# Editing a minibinder against a MarR-type protein

The target is an HTH marR-type domain-containing protein from a marine metagenome, possibly a single domain of it.

Target sequence: MECGELIKQYLLNLLVVFRKNIRGQKYTLQQILILATIPDKGMDLTSLAEKIGVDNSTVTRLVDGMVRLDLVDKKKSYLDKRITIVSLTEKGDQTSEEIEKKLDIIGEEIFNQISMEHQNDIKESLLSFHWALLKYNNKV

Starting binder, a 63-residue minibinder: SRRRRLRREAMKRFIDKANEKLAASRREAERLGLSPDAPAINFTEEDFFALYRRIEREVEAAQ

The predicted pose of the binder on its target:
């Protein structure tokens, strides 16, 4: 199987796993990804756009929708008023914690499908693949 | 839970720091006229693994 086909199958299967586990949630996958990306102290809007792979106009629309849902706040940076900082609200943080808890359970259940003797090798291989993804994303 | 929050924030710090170092390496390569496909300078796969392990130890020590 070509590497591109293997990557496609991982993407499709991971999407199924996530969709099945958020089926009862009122938030979109994209909103969930944003909640998982924003750290406790917040981050600038442009960096958020880069991390989730969208342009600035798209991230602005997504964030404005999430402000209306009381999941995030927008504030100007103390140091540079041209920079918008996005941070989780109390509701956003609680929602993110619930999602992370579900993702931890899912991850454990998936890894339990792997034989005990292979689990560490697979974790290292996933970390190496993550390194390759980070390098790829930084060159483009 | 506090333990889950610490692990979550530590993983975000790891990814942020790794991306920062890769971006700095790319900027230096561009300044030197190197190919974007060249091996990363000043931040290798070994450095990435070392960073990951350091963050894991910090989380375990904080528990």
């Amino acid at each position: 199987m070509e590497c591109g086909e293997l990557i496609k199958q991982y993407l499709l299967n991971l999407l199924v796993v996530f969709r099945k586990n958020i089926r009862g949630q009122k938030y979109t996958l994209q909103q969930i990804l944003i909640l998982a990306t924003i750290p406790d102290k917040g981050m600038d809007l442009t960096s958020l756009a880069e991390k989730i792979g969208v342009d600035n106009s798209t991230v602005t629309r997504l964030v404005d929708g999430m402000v209306r849902l009381d999941l995030v706040d927008k504030k100007k940076s103390y140091l540079d008023k041209r920079i918008t900082i996005v941070s989780l609200t109390e509701k956003g943080d609680q929602t993110s914690e619930e999602i992370e808890k579900k993702l931890d359970i899912i991850g454990e259940e998936i890894f339990n499908q792997i034989s005990m003797e292979h689990q560490n090798d697979i974790k290292e291989s996933l970390l190496s693949f993550h390194w390759a993804l980070l390098k790829y994303n930084n060159k483009v | 839970s506090r333990r889950r929050r610490l692990r979550r924030e530590a993983m975000k710090r790891f990814i942020d720091k790794a991306n920062e170092k890769l971006a700095a390496s790319r900027r230096e390569a561009e300044r030197l006229g190197l190919s974007p496909d060249a091996p990363a300078i000043n931040f290798t796969e070994e450095d990435f693994f070392a960073l990951y392990r350091r963050i894991e130890r910090e989380v375990e020590a904080a528990q």

The target's site includes a loop around Pro39 and Asp40, a charged helical stretch from Asp93 to Asp104, and the helix bearing Leu127 and Trp131. All structures and binding outcomes here are computed, not measured. Each design edits the best binder so far, called the incumbent, and is compared with it.

## p.Glu9Met and p.Glu45Ser

Problem: Binder Glu9, in helix 1, hydrogen-bonds to the backbone of target Asp40 despite their like charges. Binder Glu45, in helix 2, hydrogen-bonds to target Ser128 and rests on Trp131. How do p.Glu9Met and p.Glu45Ser affect predicted binding?

Solution: Negatively. No reliable pose emerges, and either lost glutamate could be responsible.

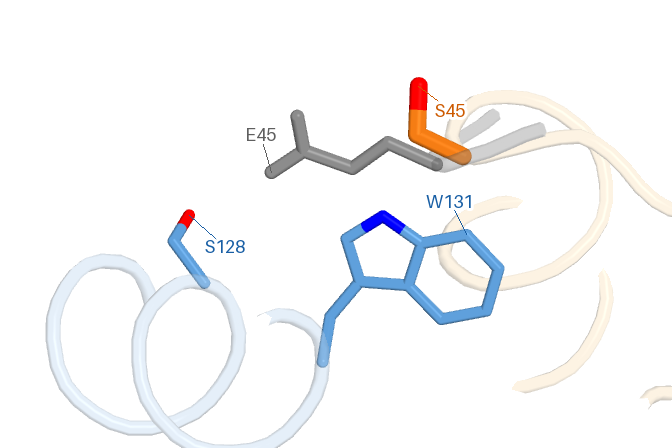
Binder p.Glu45Ser near target Ser128 and Trp131, with the old side chain gray, the new one orange and target residues blue. The close-ups each come from a single predicted structure, whose polar contacts are dashed; the text counts only contacts that most of the models share.

## p.Thr44Val

Problem: Thr44, in the binder's loop, grazes target Trp131. Would p.Thr44Val bind better or worse than the incumbent?

Solution: Worse, by prediction, and the pose is uncertain. So faint a contact explains little, though the threonine hydroxyl may help cap the start of helix 2.

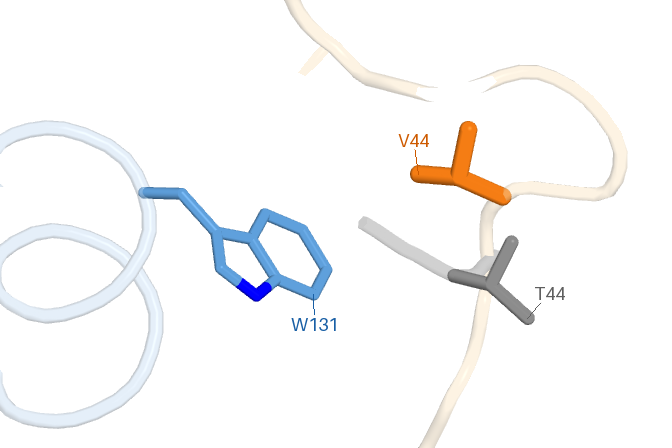
Binder p.Thr44Val, overlaid on the earlier pose, near target Trp131.

## p.Ala40Leu

Problem: Binder loop residue Ala40 only brushes target Trp131 and Lys135. Can we order p.Ala40Leu without worrying about losing binding?

Solution: Tentatively yes: predicted binding holds steady, but without a dependable pose. The edit is not kept.

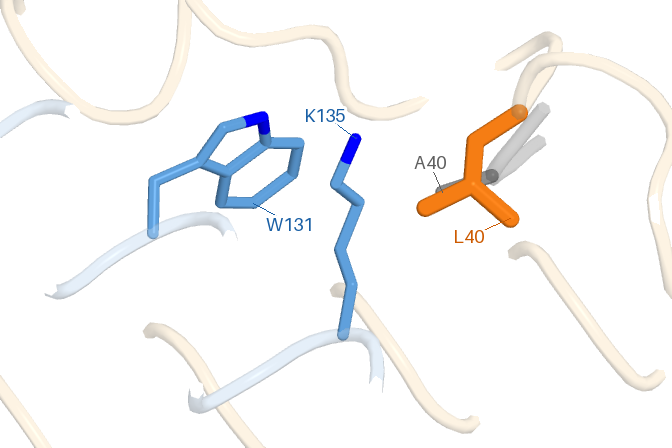
Binder p.Ala40Leu near target Trp131 and Lys135.

## p.Phe49Tyr

Problem: Phe49, in binder helix 2, lies against target Leu127 and Ser128. Does p.Phe49Tyr lose or gain affinity?

Solution: Neither, in the model, so the incumbent stays. Tyrosine keeps the packing and hydrogen-bonds to Ser128. However, binder Glu45 loses its bond to that serine, and binder Asn19 its bond to target Asn138, perhaps cancelling the benefit.

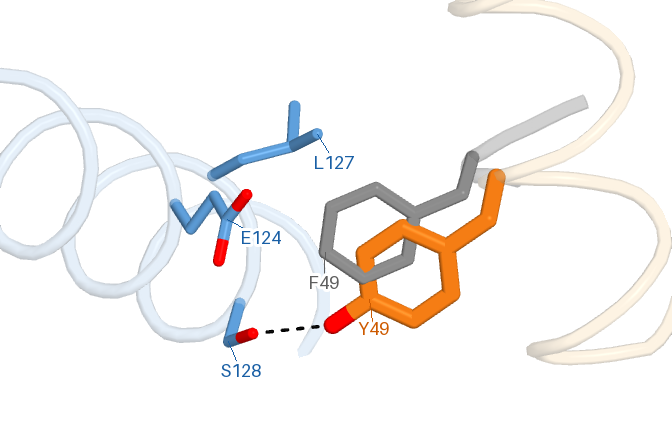
Binder p.Phe49Tyr near target Leu127 and Ser128.

## p.Lys12Leu

Problem: Lys12, in binder helix 1, hydrogen-bonds to the backbone of target Ala36 and Ile38 and lies along Thr37, Ile38 and Pro39. Is it true that p.Lys12Leu leaves binding unaffected?

Solution: No, predicted binding rises, and this design becomes the incumbent. Leucine packs against Thr37 and Pro39, while binder Arg8 gains hydrogen bonds to the backbone of target Leu35 and Ile38. A nonpolar side chain probably suits this surface and frees the backbone oxygens for arginine.

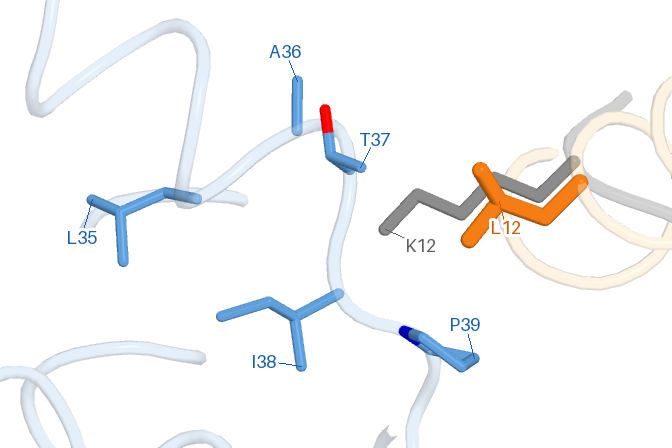
Binder p.Lys12Leu near target Ala36, Thr37, Ile38 and Pro39.

## p.Glu9Phe and p.Asp37Asn

Problem: Binder Glu9 now rests on target Pro39 as well as Asp40, whose backbone it still bonds to. Binder loop residue Asp37 skims target Lys135. Do p.Glu9Phe and p.Asp37Asn improve, impair or maintain binding?

Solution: They are predicted to impair it. Phe9 keeps the packing without the hydrogen bond, Asn37 just reaches target Lys139, and binder Arg8 loses its salt bridge to Asp40. Relieving the like-charge pairing may not repay these losses, though the edits cannot be separated.

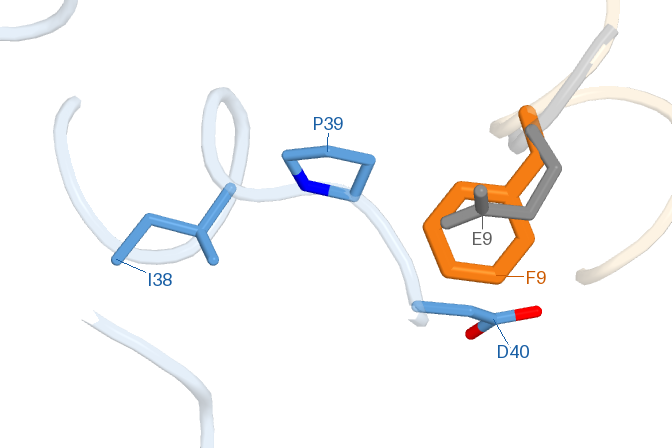
Binder p.Glu9Phe near target Pro39 and Asp40.

## p.Arg7Pro

Problem: Arg7, in binder helix 1, forms a salt bridge with target Asp104. How does p.Arg7Pro affect binding?

Solution: Negatively, the prediction says. Proline makes no lasting contact, and binder Arg4 loses its hold on target Glu97, Glu100 and Lys101. Besides removing a charge, proline probably distorts the helix.

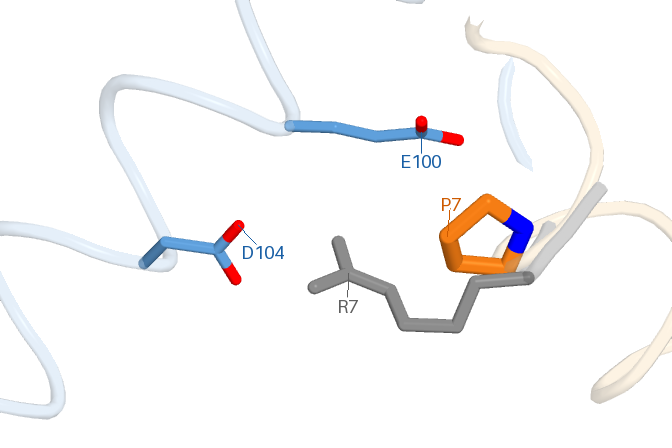
Binder p.Arg7Pro near target Glu100 and Asp104.

## p.Glu9Phe and p.Ala38Glu

Problem: Binder Glu9 meets target Pro39 and Asp40, and the backbone of binder loop residue Ala38 hydrogen-bonds to target Lys135. Would p.Glu9Phe with p.Ala38Glu bind better or worse?

Solution: Worse than the incumbent, as modelled. Phe9 again packs without a hydrogen bond, and Glu38 finds no steady partner. Binder Arg8 loses its bond to target Ser96, and target Glu97 swaps binder Arg4 for Arg5. Suspicion falls on the recurring Phe9, but it is not tested alone.

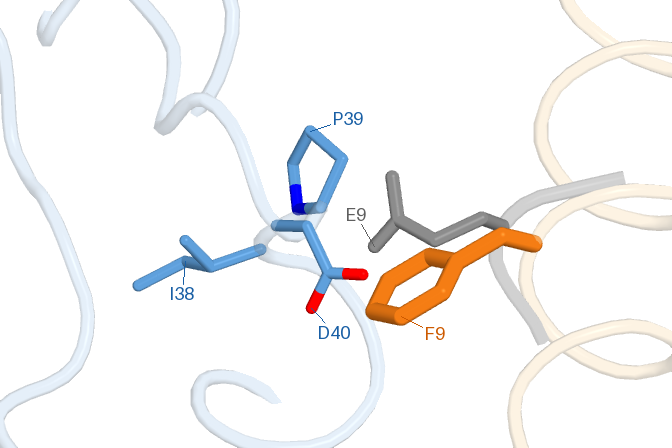
Binder p.Glu9Phe near target Ile38, Pro39 and Asp40.

## p.Arg4Lys and p.Glu9Tyr

Problem: Arg4, in binder helix 1, forms salt bridges with target Glu97 and Asp104 and lies against Glu100 and Lys101. Binder Glu9 sits at target Pro39 and Asp40. Can we safely order p.Arg4Lys with p.Glu9Tyr?

Solution: No, predicted binding drops sharply, with no trustworthy pose. Lysine may span two acids less well than arginine's broad tip does, but the tyrosine could equally be responsible.

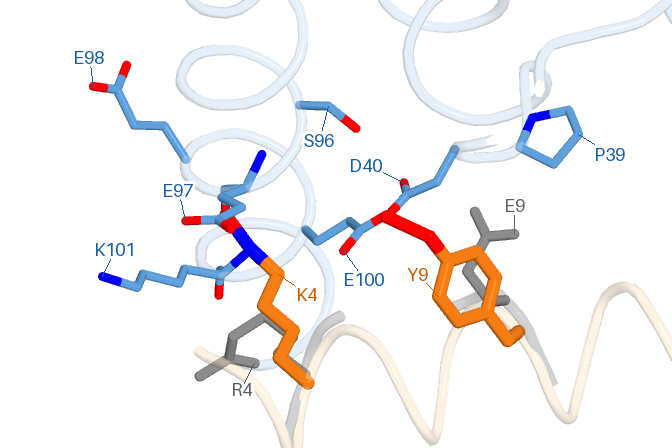
Binder p.Arg4Lys and p.Glu9Tyr near target Pro39, Asp40, Glu97 and Glu100.

## p.Arg8Met and p.Asp16Lys

Problem: In binder helix 1, Arg8 bonds to target Asp40, Ser96 and the backbone of Leu35 and Ile38, while Asp16 pairs with target Lys51. Do p.Arg8Met and p.Asp16Lys lose or gain affinity?

Solution: They lose a great deal of predicted affinity, and the pose is unresolved. Both are plausible causes: methionine cannot donate those hydrogen bonds, and Lys16 would face a like charge.

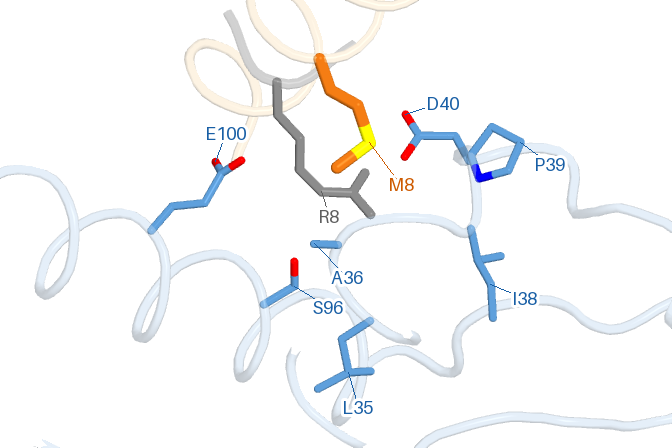
Binder p.Arg8Met near target Leu35, Ile38, Asp40 and Ser96.

## p.Glu9Asp and p.Phe43His

Problem: Binder Glu9 reaches the backbone of target Asp40, and binder loop residue Phe43 leans on target Trp131. Would p.Glu9Asp and p.Phe43His leave binding unaffected?

Solution: No, computed binding falls steeply, leaving no credible pose. Aspartate may be too short, histidine too polar for the tryptophan, or both.

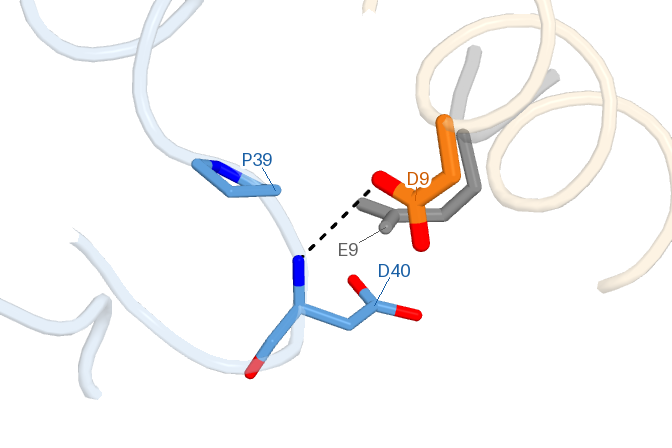
Binder p.Glu9Asp near target Pro39 and Asp40.

## p.Arg5Met

Problem: Arg5, in binder helix 1, forms a salt bridge with target Asp93. Does p.Arg5Met improve, impair or maintain binding?

Solution: It likely impairs it, by prediction. Methionine settles against target Glu97, which loses its salt bridge with binder Arg4. This acidic patch seems to prefer a positive partner to a nonpolar one.

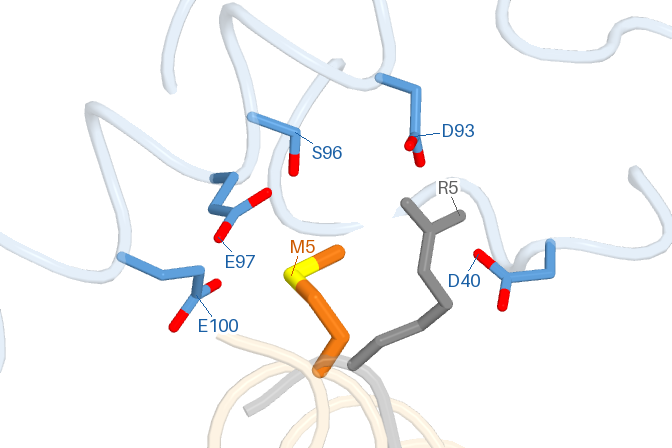
Binder p.Arg5Met near target Asp93 and Glu97.

## p.Tyr52Arg

Problem: Tyr52, in binder helix 2, covers target Leu127. What does p.Tyr52Arg do to binding?

Solution: The predicted effect is strongly negative, with no convincing pose. A flexible, charged side chain is probably a poor substitute for a ring against leucine.

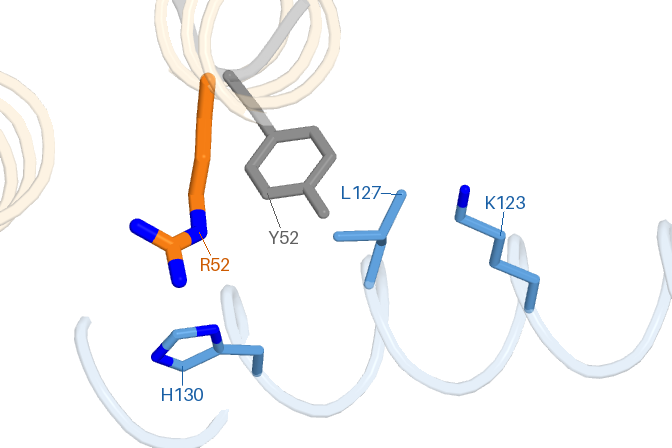
Binder p.Tyr52Arg, overlaid on the earlier pose, near target Lys123, Leu127 and His130.

## p.Ala40Ser and p.Phe48Tyr

Problem: Binder Ala40 touches target Trp131. Phe48, in binder helix 2, sits among target Leu127, His130, Trp131 and Leu134. Would p.Ala40Ser with p.Phe48Tyr bind better or worse?

Solution: Better, as computed, and both edits enter the incumbent. Ser40 contacts Trp131 and Lys135. Tyr48 gives up Leu134 but keeps the other packing and hydrogen-bonds to His130 and the Leu127 backbone. Its hydroxyl plausibly anchors the ring, though the serine may contribute too.

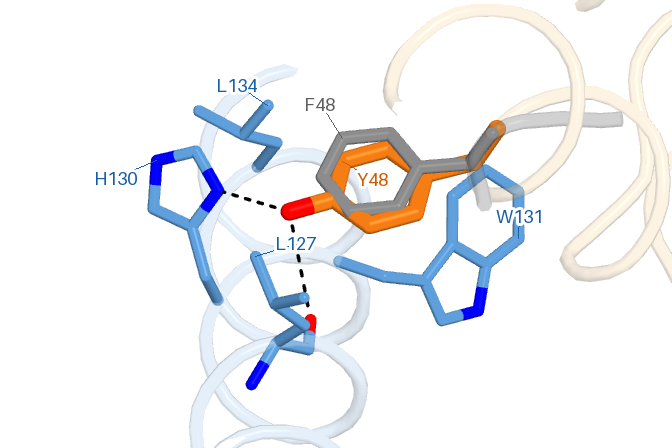
Binder p.Phe48Tyr near target Leu127, His130, Trp131 and Leu134.

## p.Asp37Gln and p.Tyr48Phe

Problem: Binder Asp37 now pairs with target Lys139, and binder Tyr48 bonds to target Leu127 and His130. Can we order p.Asp37Gln with p.Tyr48Phe without risking binding?

Solution: No, a large drop is expected, and the pose is uncertain. Earlier incumbents manage with Phe48, so the lost charge may matter alongside the lost hydroxyl.

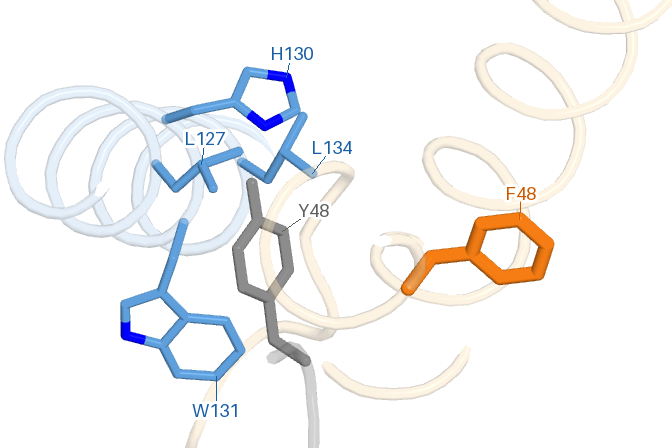
Binder p.Tyr48Phe, overlaid on the earlier pose, near target Leu127, His130 and Trp131.

## p.Arg8Tyr

Problem: Binder Arg8 now bridges target Asp40 and Glu100 while bonding to Ser96 and the backbone of Leu35 and Ile38. Does p.Arg8Tyr lose or gain affinity?

Solution: It loses heavily in the prediction. Tyrosine only bonds to the backbone of target Ala36 and rests on Glu100, and binder Arg4 and Arg7 each lose a salt bridge. As the methionine design hints, this spot appears to need arginine's charge and multiple hydrogen-bond donors.

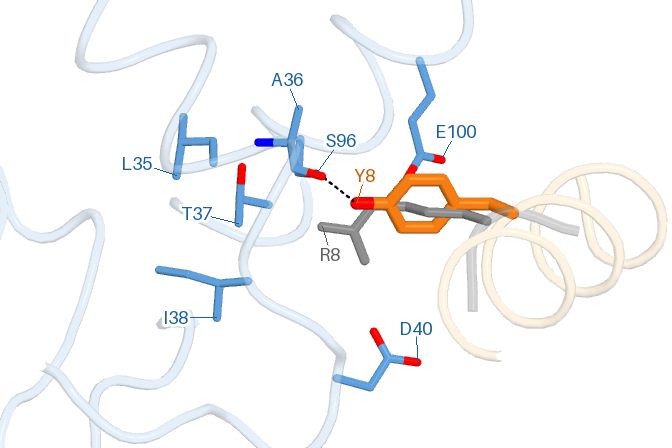
Binder p.Arg8Tyr near target Ala36, Asp40, Ser96 and Glu100.

## p.Phe43Leu

Problem: Binder Phe43 lies against target Trp131. Is it true that p.Phe43Leu leaves binding unaffected?

Solution: No, modelled binding drops greatly. Leucine still touches Trp131, but binder Ser40 loses its packing and Tyr48 its bond to the Leu127 backbone. Together with the histidine design, this suggests that a large nonpolar ring holds its neighbours in place.

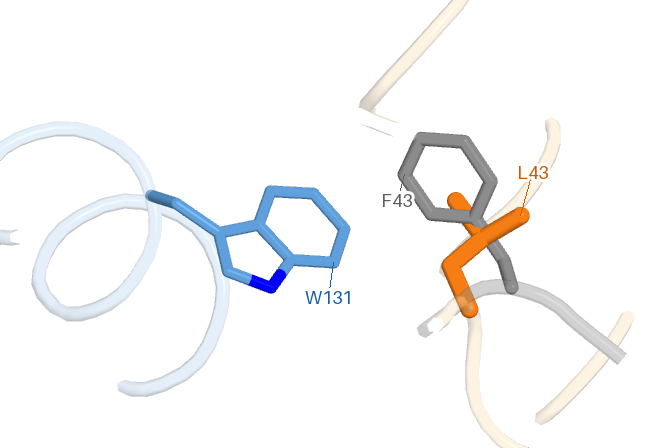
Binder p.Phe43Leu near target Trp131.

## p.Ala23Lys and p.Arg26Phe

Problem: In binder helix 1, Ala23 grazes target Asn138, while Arg26 bonds to that residue's backbone and rests on Lys139. Do p.Ala23Lys and p.Arg26Phe improve, impair or maintain binding?

Solution: They are predicted to improve it, and both are kept. Lys23 forms a salt bridge with target Glu50, and Phe26 packs against target Lys135, Asn138 and Lys139. Adding a charge pair and removing a positive charge from beside lysines could each help.

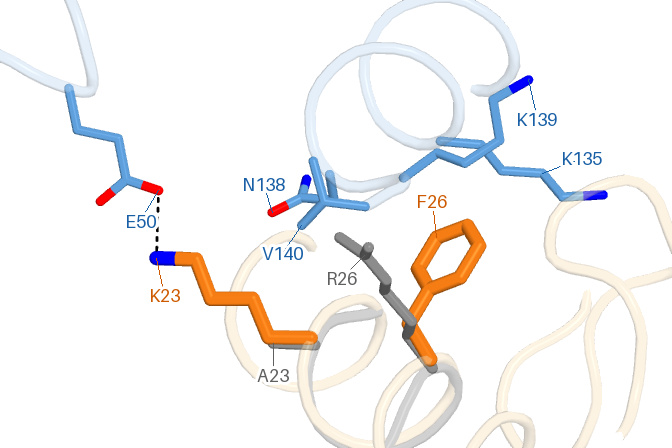
Binder p.Ala23Lys and p.Arg26Phe near target Glu50, Lys135, Asn138 and Lys139.

## The resulting binder

The best design carries p.Lys12Leu, p.Ala23Lys, p.Arg26Phe, p.Ala40Ser and p.Phe48Tyr. It is predicted to bind far better than the starting binder, with a confidently modelled interface.

Final sequence: SRRRRLRREAMLRFIDKANEKLKASFREAERLGLSPDAPSINFTEEDYFALYRRIEREVEAAQ

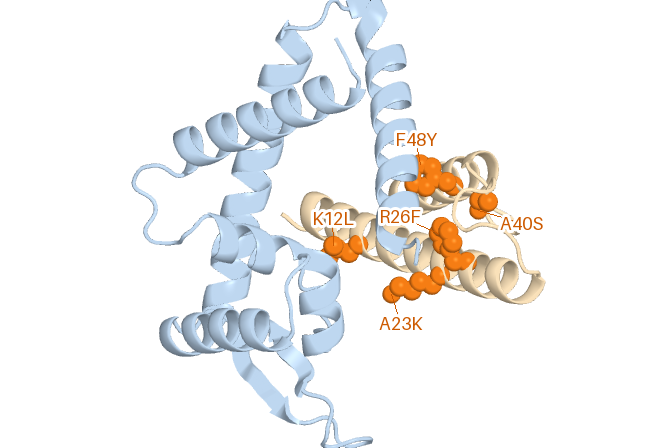
The final complex, with the target pale blue, the binder pale orange and side chains that differ from the start as orange spheres.

## What this target wants

At the target's acidic patch, the predictions favor binder arginines at 4, 5 and 7 and especially 8, which also bonds to the target's backbone. Beside them, leucine at 12 suits target Thr37 and Pro39. Binder Glu9 seems worth keeping despite its like-charged neighbour, although it is never replaced alone.

Around target Leu127 and Trp131, they favor binder rings: Phe43, Tyr48, Tyr52 and either phenylalanine or tyrosine at 49, with Thr44 retained in the loop. Binder Ser40 with Tyr48, and Lys23 with Phe26, are supported only as pairs. Binder Asp16 and Asp37 complement target Lys51 and Lys139.

The predictions argue against proline early in helix 1, removing charge opposite the acidic patch, and trading Phe43 or Tyr52 for smaller or charged side chains.